# How a Nanobody Meets the N-Terminal Helices and Loops of a Bacteroidales Transposase

## The surface and the starting binder

The surface covered by this nanobody lies near the start of a transposase from Bacteroidales. Exposed loops supply nonpolar side chains, and neighbouring helices add a mixture of nonpolar, polar and charged ones. The binder, a single antibody domain, meets this surface with its three variable loops (CDR1, CDR2 and CDR3) and part of its framework.

Target sequence: MRPMLLKDFFQMFPDEDSCENYLRAVREEIGVVCPKCGATKYKWLPGRKSFQCENCGNRISLTKGTVMEHSKLPLYDWFSTAHMMTSIKQVLSAKEIQHQLELEYYSPAWLMMMKLGEIMGQRDSIYTLSDDYEAYFESV

Starting nanobody sequence: EVQLVESGGGQVETGGSLRLSCQASGSTSSILFMAWFRQRPGKEREFVATIYIRSGSTTYGSSVKGRFTISRDNAKSTVYLQMNSLKPEDTAVYYCYAPRLYSESWGQGTQVTVSS

Folding the sequences together gives this model.
Amino acid sequence: MRPMLLKDFFQMFPDEDSCENYLRAVREEIGVVCPKCGATKYKWLPGRKSFQCENCGNRISLTKGTVMEHSKLPLYDWFSTAHMMTSIKQVLSAKEIQHQLELEYYSPAWLMMMKLGEIMGQRDSIYTLSDDYEAYFESV
Amino acid sequence: EVQLVESGGGQVETGGSLRLSCQASGSTSSILFMAWFRQRPGKEREFVATIYIRSGSTTYGSSVKGRFTISRDNAKSTVYLQMNSLKPEDTAVYYCYAPRLYSESWGQGTQVTVSS
């Protein structure tokens, strides 16, 4: 099967909530481990969009431990950029990403692309035949 | 590995309804979400709907929102697509899709034909 077209990606991930649902599903499948106490029992807090450790009460954000952890950009921008980088076989510029996402400044677009490109390079050497980009977001 | 089998396709008049089913077998507990895609004659495949298996969250393509409903029966490892108010533009092969972390599965497709 061919990779997902850009138009289908944007319909499948039209907003921040859809990206959060996806990331949550990936994190739960990998297994949520509390970074504070190491426990694996947790609950989901819908209002806070985060996990809570059932042993020590620590709250664990969806982006904790990912390349997105310290970013102020919404998940939608990260997902859109990752998809464009994997689906468009041409080299994309940070200026084009800035334009497509309507970002006011260049440097956030450039930094996001560098972080994703580093992960994709590592993943491509391991998963060279896959266009499935779920694996690109599971860990750093 | 996961195998997907679609059913419920057929012919229906404009304005009618159909319900598609997709039954998953194999390592179904590892499926992140199940989705429907469709391919209209001469067109690229397009997204229809998604349902997340654990949370039940859903997303719909803009051309089907309000007319189609995706649902699940986790005990049967089955996802349904209820298609109401069908239009000739809905004529397509409908594919079930089930991704896991490192792999994905597609069904063989089921034909839906909506006559004017």

Residues are numbered sequentially along each chain as shown, not by an antibody scheme. No laboratory measurement supports what follows: the structures and the scores alike are computed, and every statement about binding is a prediction.

In the starting model, binder Tyr52 in CDR2 rests against target Asn21, Tyr22 and Ala25. Binder Phe33 in CDR1 covers target Met12 and Tyr22, while binder Leu101 in CDR3 lies on target Glu29 and Ile30. Binder Arg54 forms a salt bridge with target Glu29. On the framework, binder Phe47 packs on target Asp8, Gln11 and Met12. Each round below starts from the best design so far.

## The rim: CDR3 and CDR1

The first round makes the substitution Glu104→Asn in CDR3, and the result scores far below the starting design. Binder Glu104 sits close to target Asp132, a pairing of like charges. Asn removes the binder's charge, which ought to ease any repulsion, so the contacts do not explain the drop. The model also gives no reliable placement for the new side chain. Glu104 stays.

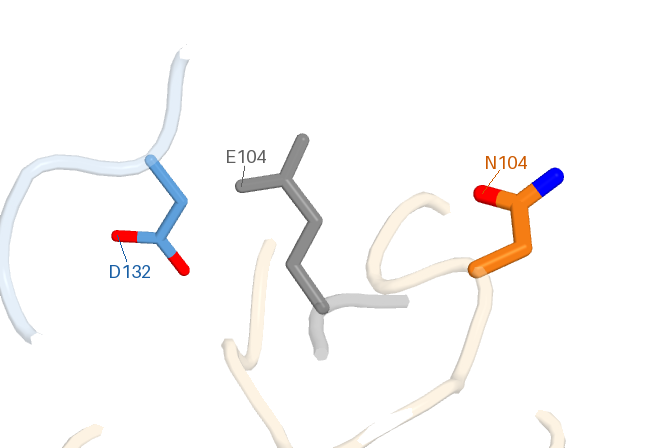
Binder Glu104→Asn near target Asp132, with the variant laid onto the earlier pose; old side chain gray, new one orange, target residue blue. These views use one predicted model apiece and draw its polar contacts as dashes; a bond that most other predictions lack is treated as absent in the text.

Next comes Ser29→Phe in CDR1, which scores below the best design so far. Ser29 only grazes target Glu29, and Phe does no more. Elsewhere, binder Glu44 loses its packing on target Leu5. A likely reason is that a large nonpolar ring gains little beside a charged carboxylate. Ser29 is kept.

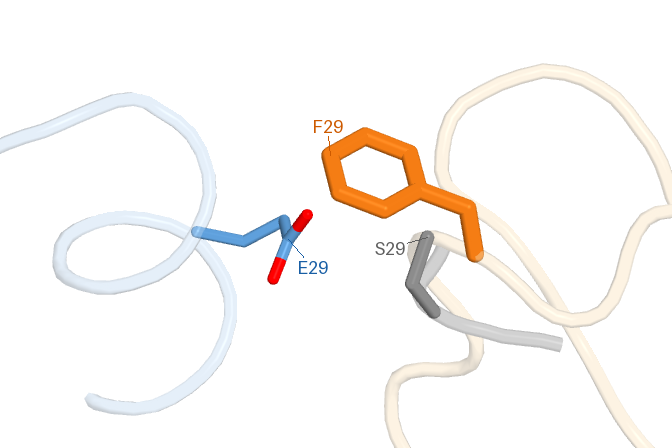
Binder Ser29→Phe beside target Glu29, with the old binder laid onto the new pose.

With Pro99→Ala in CDR3, the design scores above the starting one. Pro99 made only slight contact with target Glu134, and Ala99 makes no steady contact at all. Meanwhile binder Glu44 gains a salt bridge with target Lys7, and binder Leu32 gives up its packing on target Val26. The new pairing of opposite charges may contribute, though the contacts do not show how a change at position 99 would produce it. Ala99 is carried forward.

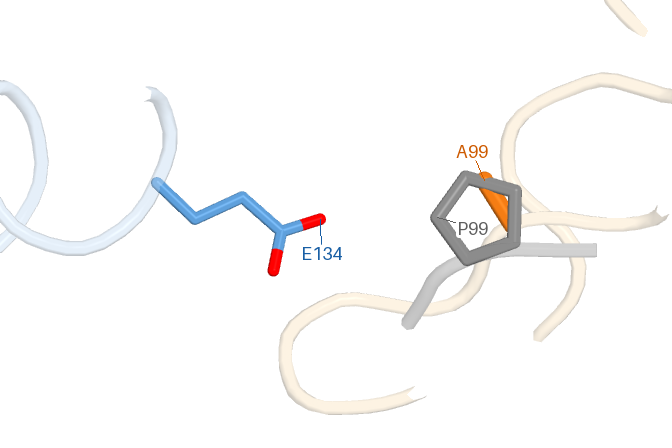
Binder Pro99→Ala in CDR3, shown with target Glu134.

## The central patch: CDR2 and its neighbours

This round pairs Ser55→Asp in CDR2 with Tyr102→Asn in CDR3, and it scores far below the best design so far. Ser55 had barely met target Arg24; Asp55 forms a salt bridge with it. Tyr102 had no steady contact in the current best model, and Asn102 just grazes target Asp131 and Glu134. Binder Ser57 loses target Asn21, and binder Thr59 loses target Pro14. Perhaps the added charge pair does not repay that lost packing, but the two substitutions cannot be separated. Neither is kept.

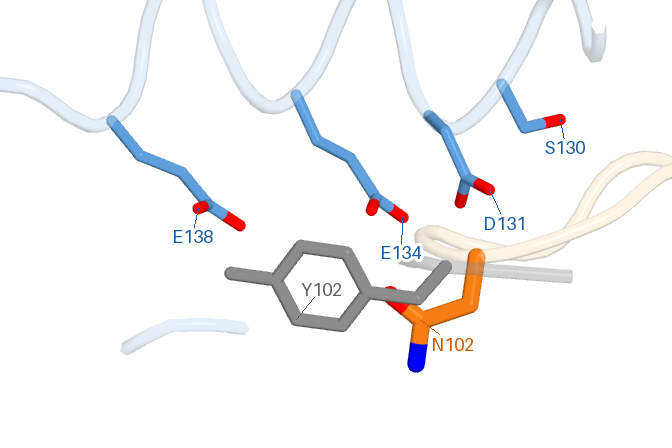
Binder Tyr102→Asn, with target Ser130, Asp131, Glu134 and Glu138.

Tyr52→Met, alone in CDR2, scores far below the best design so far. Tyr52 packs on target Asn21, Tyr22 and Ala25; Met52 holds the first two but loses Ala25. Binder Leu32 regains target Val26, evidently without making up the difference. Losing the aromatic ring, which can pack broadly against target Tyr22, probably matters here. Tyr52 remains.

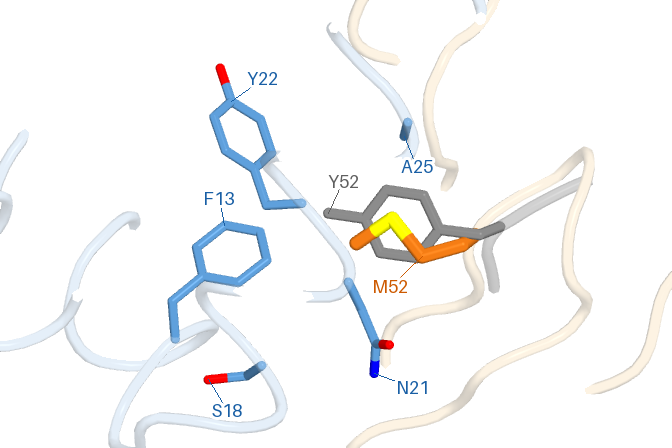
Binder Tyr52→Met among target Asn21, Tyr22 and Ala25.

At the same position, Tyr52→Trp also scores far below the best design so far. The predicted placement of Trp52 is too uncertain for its contacts to be read. Trp is aromatic, as Tyr is, but bulkier and without the hydroxyl group, so its size may be hard to accommodate. Tyr52 stays in place again.

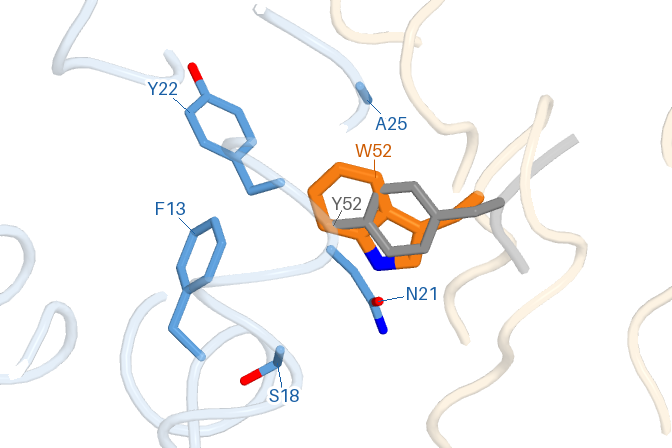
Binder Tyr52→Trp in the same region, with target Phe13, Asn21, Tyr22 and Ala25 nearby.

Ser30→Arg in CDR1 and Ser57→Ala in CDR2, made together, score above the best design so far. Ser30 barely reached target Glu29, whereas Arg30 forms a salt bridge with it. Ser57 both packed on target Asn21 and hydrogen-bonded to it; Ala57 keeps only the packing. Binder Arg45 now packs on target Arg2 and Asp8, and its side chain hydrogen-bonds to the backbone of Arg2. Some packing is lost: binder Leu32 on target Ala25, Arg54 on Glu28 and Leu101 on Val26. The new opposite-charge pairing is a plausible help, but the round does not isolate either substitution. Both Arg30 and Ala57 are carried forward.

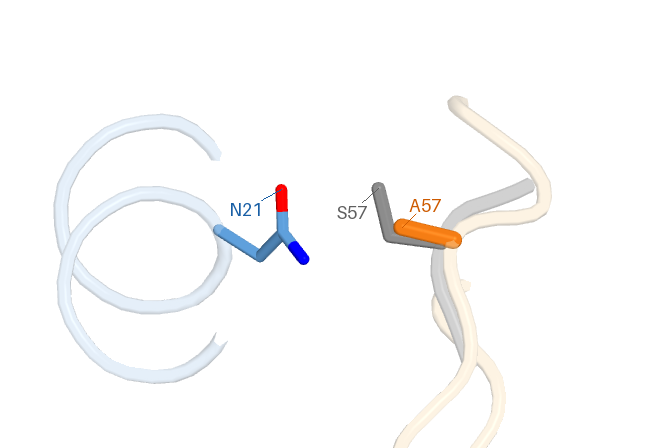
Binder Ser57→Ala against target Asn21.

## Around the target's N-terminal loop

In the best design so far, binder Glu104 packs on target Pro3, and its side chain hydrogen-bonds to the backbone of target Met4.

Tyr102→Trp plus Glu104→Gln, both in CDR3, scores below that design. Residue 102 has no steady contact before or after. Gln104 retains only a light touch on Pro3 and Met4. Binder Arg54 gains target Glu28 and Leu101 gains Val26, but binder Phe37 loses Met4, and Arg45 loses its packing on Asp8 and its backbone hydrogen bond to Gln11. The weaker hold on the N-terminal loop may explain the result. Neither substitution is kept.

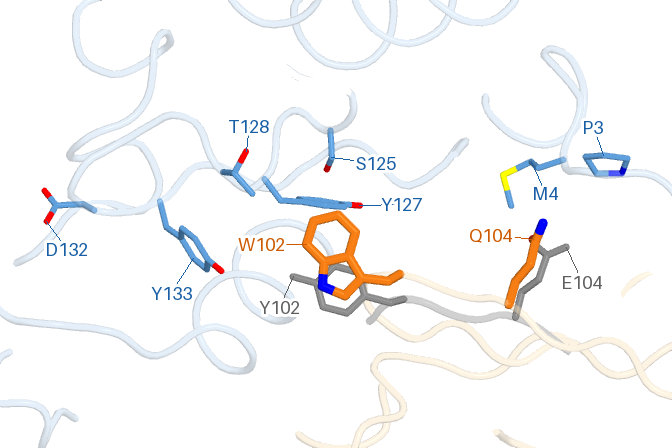
Binder Tyr102→Trp and Glu104→Gln, with target Pro3, Met4 and Asp132 among the residues drawn.

Thr50→Ile in CDR2 joined with Glu104→Ile in CDR3 scores below the best design so far. The whole binder shifts in the model. Ile50 only brushes target Met12, on which Thr50 had packed, and Ile104 leaves Pro3 and Met4 to pack on target Asp131. Arg54 gains Glu28, while Phe37 loses Met4 and Arg45 loses contacts with Pro3 and Asp8. A nonpolar side chain beside an acid is probably a poor exchange for a polar one held by a hydrogen bond. Thr50 and Glu104 stay.

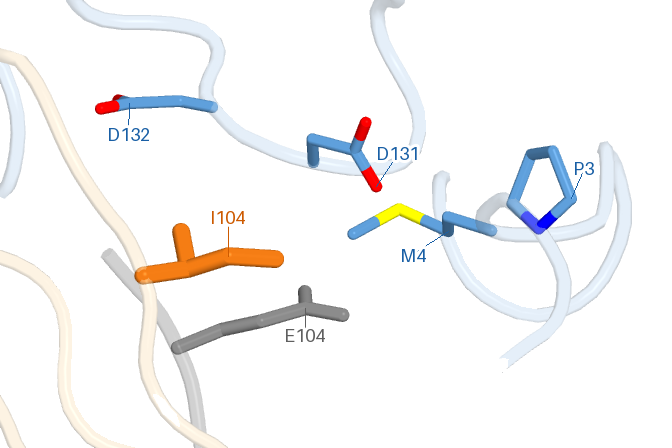
Binder Glu104→Ile, with target Pro3, Met4, Asp131 and Asp132.

Thr59→Asn in CDR2 together with Leu101→Tyr in CDR3 scores level with the best design so far. Asn59 keeps the packing on target Ser18 and gains a hydrogen bond to target Asn21, but gives up Pro14. Tyr101 still packs on Glu29 and Ile30, as Leu101 did. Arg54 gains contacts with Glu28 and Tyr42. These modest exchanges may balance, with polar contact replacing nonpolar packing at position 59. Since the score does not rise, the pair is not carried forward.

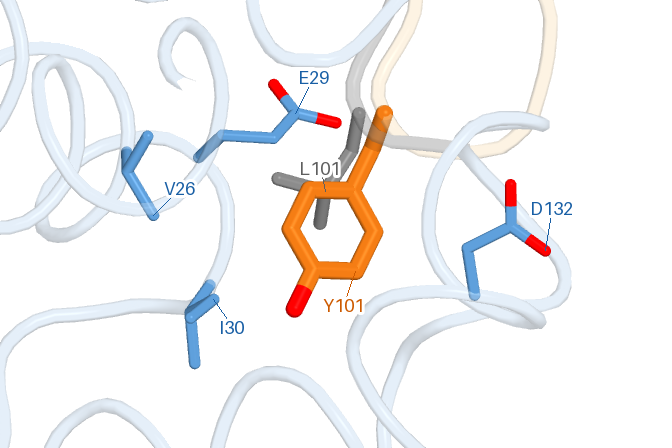
Binder Leu101→Tyr, with target Val26, Glu29, Ile30 and Asp132.

Phe33→Leu in CDR1 plus Glu104→Leu in CDR3 scores far below the best design so far. Phe33 covers target Met12 and Tyr22; Leu33 reaches only Tyr22. Leu104 loses Pro3 and Met4 and merely grazes Met1 and Asp131. Phe37 also loses Met4, and Arg45 loses its contacts with Asp8 and Gln11. The smaller, non-aromatic side chain at 33 and the lost polar group at 104 could each contribute. Both originals are retained.

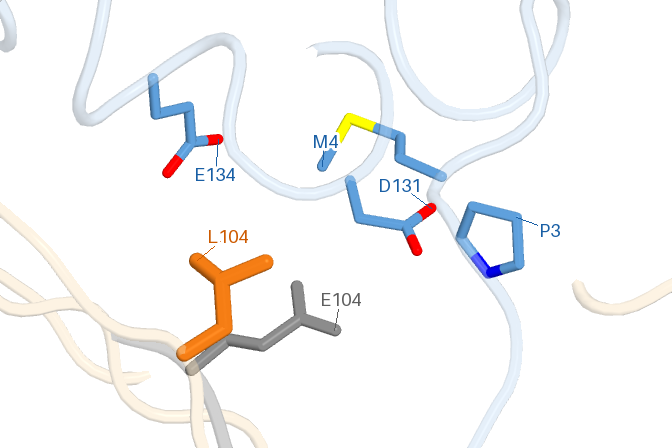
Binder Glu104→Leu, with target Pro3, Met4, Asp131 and Glu134.

Ala57→Pro in CDR2 and Glu104→His in CDR3 together score below the best design so far. Pro57 still packs on Asn21. His104 leaves Pro3 and Met4 for Asp132, while Tyr102 gains a hydrogen bond to Glu138 and Leu101 gains Val26. Against this, Arg45 loses Asp8 and Gln11, and Thr50 loses Met12. The new contacts with acidic residues seem not to offset the losses near the N-terminal loop. Ala57 and Glu104 remain.

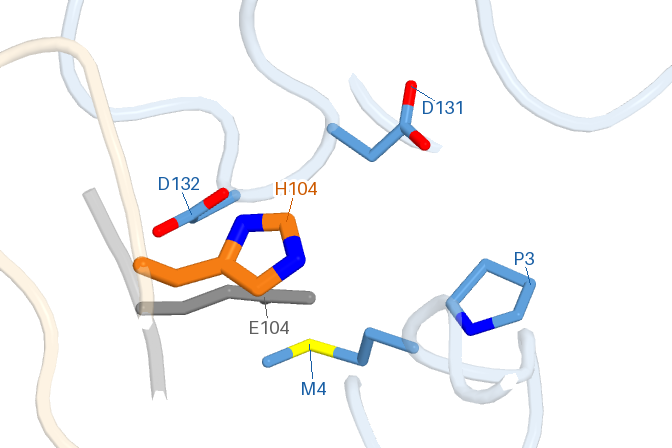
Binder Glu104→His, with target Pro3, Met4, Asp131 and Asp132.

## Across the helices

Leu32→Ile in CDR1 plus Arg54→Tyr in CDR2 scores far below the best design so far. Leu32 packs on target Glu29, and Arg54 lightly touches Glu28. Neither new side chain has a dependable placement, so the contacts cannot explain the fall. One possibility is that losing a positive charge near Glu28 and Glu29 hurts. Both substitutions are dropped.

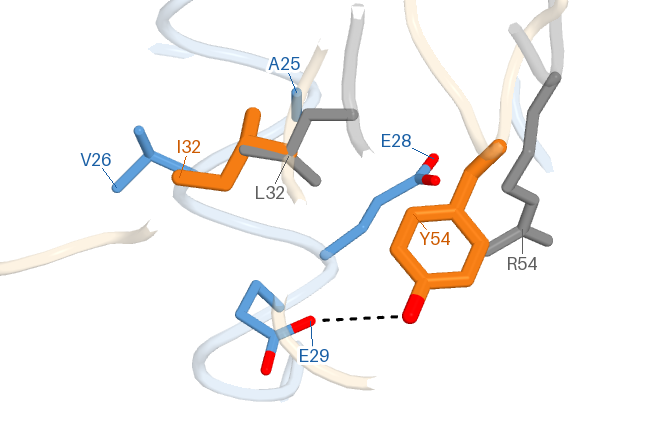
Binder Leu32→Ile and Arg54→Tyr near target Ala25, Val26, Glu28 and Glu29.

Thr50→Phe and Ala57→Tyr, both in CDR2, score far below the best design so far. Thr50 packs on Met12 and Ala57 on Asn21, but the model places neither replacement reliably. Two large aromatic side chains may simply crowd positions where small ones fit. Thr50 and Ala57 are kept.

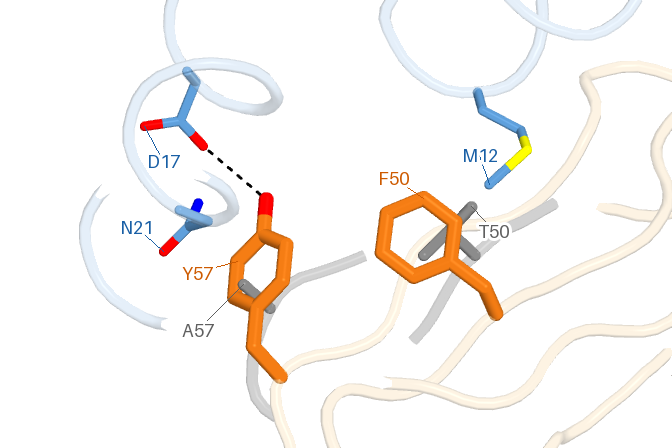
Binder Thr50→Phe and Ala57→Tyr, with target Met12, Asp17 and Asn21.

Leu101→Val and Glu104→Leu, both in CDR3, score far below the best design so far. Val101 keeps Glu29 but loses Ile30, and Leu104 has no steady contact. Leu32 gains Ala25 and Val26, and Arg54 gains Glu28, yet Phe37 loses Met4 and Arg45 loses Asp8 and Gln11. Val's shorter side chain probably covers less nonpolar surface, though the change at 104 clouds the comparison. Neither is retained.

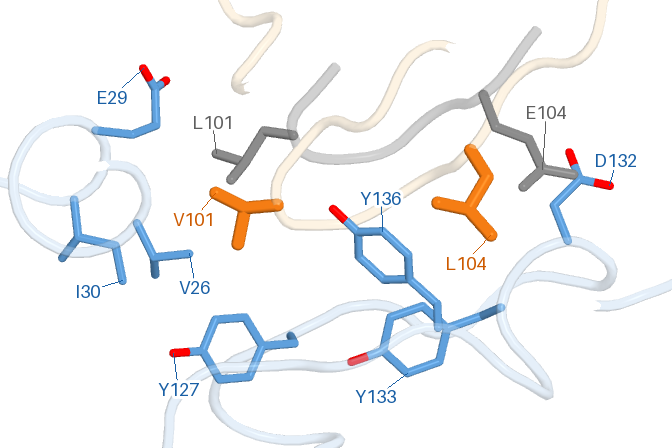
Binder Leu101→Val and Glu104→Leu, with target Glu29, Ile30 and Asp132 among the residues drawn.

Thr59→Gln, on its own in CDR2, scores below the best design so far. Gln59 keeps Ser18 and its side chain hydrogen-bonds to the backbone of Met12, but it loses Pro14. Leu32 gains Ala25, and Arg54 gains Glu28 and Tyr42. Meanwhile Arg45 loses Asp8 and Gln11, and Thr50 loses Met12. Gln's extra length may disturb this neighbourhood. Thr59 stays.

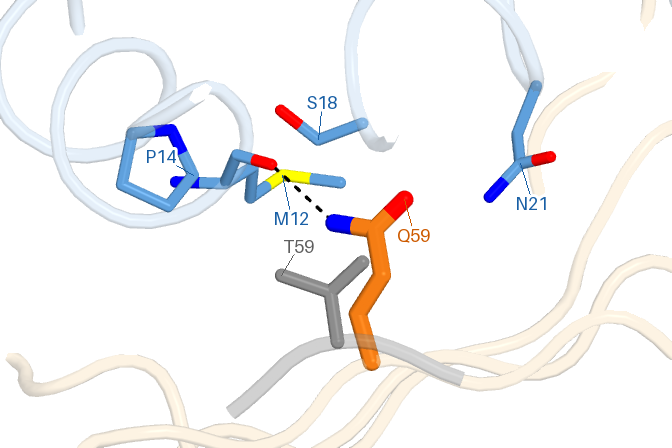
Binder Thr59→Gln, with target Met12, Pro14, Ser18 and Asn21.

Leu101→Lys plus Glu104→Ile in CDR3 scores far below the best design so far. Lys101 swaps Glu29 and Ile30 for a salt bridge with target Glu138, and Ile104 only grazes Asp132. Arg54 gains Glu28, but Phe37 loses Met4, Glu44 loses its salt bridge with Lys7, and Arg45 loses Asp8. A charged side chain is probably a poor substitute for nonpolar cover near Ile30. Neither change is carried forward.

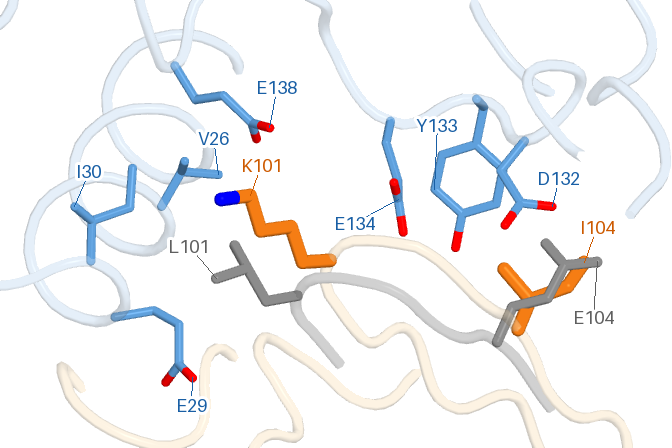
Binder Leu101→Lys and Glu104→Ile, with target Glu29, Ile30, Asp132 and Glu138 among the residues drawn.

## The best design and what this surface wants

The best design overall carries Pro99→Ala, Ser30→Arg and Ser57→Ala, and it scores far above the starting nanobody.

Best nanobody sequence: EVQLVESGGGQVETGGSLRLSCQASGSTSRILFMAWFRQRPGKEREFVATIYIRSGATTYGSSVKGRFTISRDNAKSTVYLQMNSLKPEDTAVYYCYAARLYSESWGQGTQVTVSS

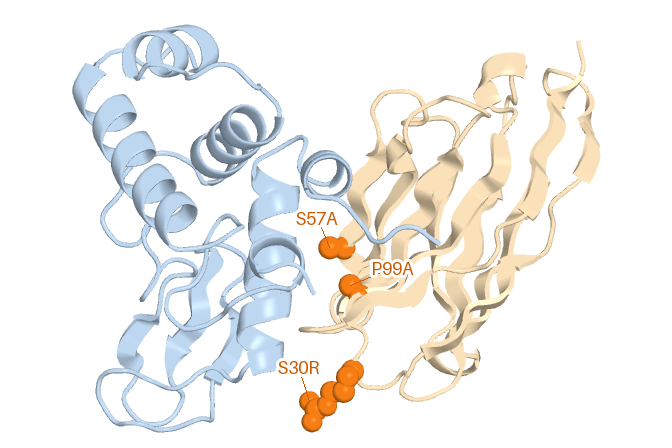
The whole complex, target pale blue and binder pale orange, with the side chains that differ from the start as orange spheres.

The predictions favor Tyr at binder position 52, against target Asn21, Tyr22 and Ala25: Met and Trp, each tried alone, both fall far short. Phe33 appears to suit Met12 and Tyr22, although Leu was tried there only alongside another change.

At position 104, keep Glu. Every replacement tried scores lower, and those made once Glu104 had settled against Pro3 and Met4 weaken or lose that contact. Only Asn was tested alone, however, and in an earlier design. At 101, a nonpolar or aromatic side chain over Glu29 and Ile30 looks sensible: Tyr holds level in a pair, while pairs containing Val or Lys fare far worse.

Small residues look prudent at 50 and 57, where large aromatics together do badly. At 59, Thr is favored over Gln, while Asn is tolerated in its pair. Positive charge facing Glu29, as with Arg30, is promising but not proven in isolation. The framework contacts of Glu44 with Lys7 and of Arg45 with Asp8 also merit protection, though neither residue was itself varied. Above all, the predictions advise against trading established packing for a single new salt bridge or hydrogen bond.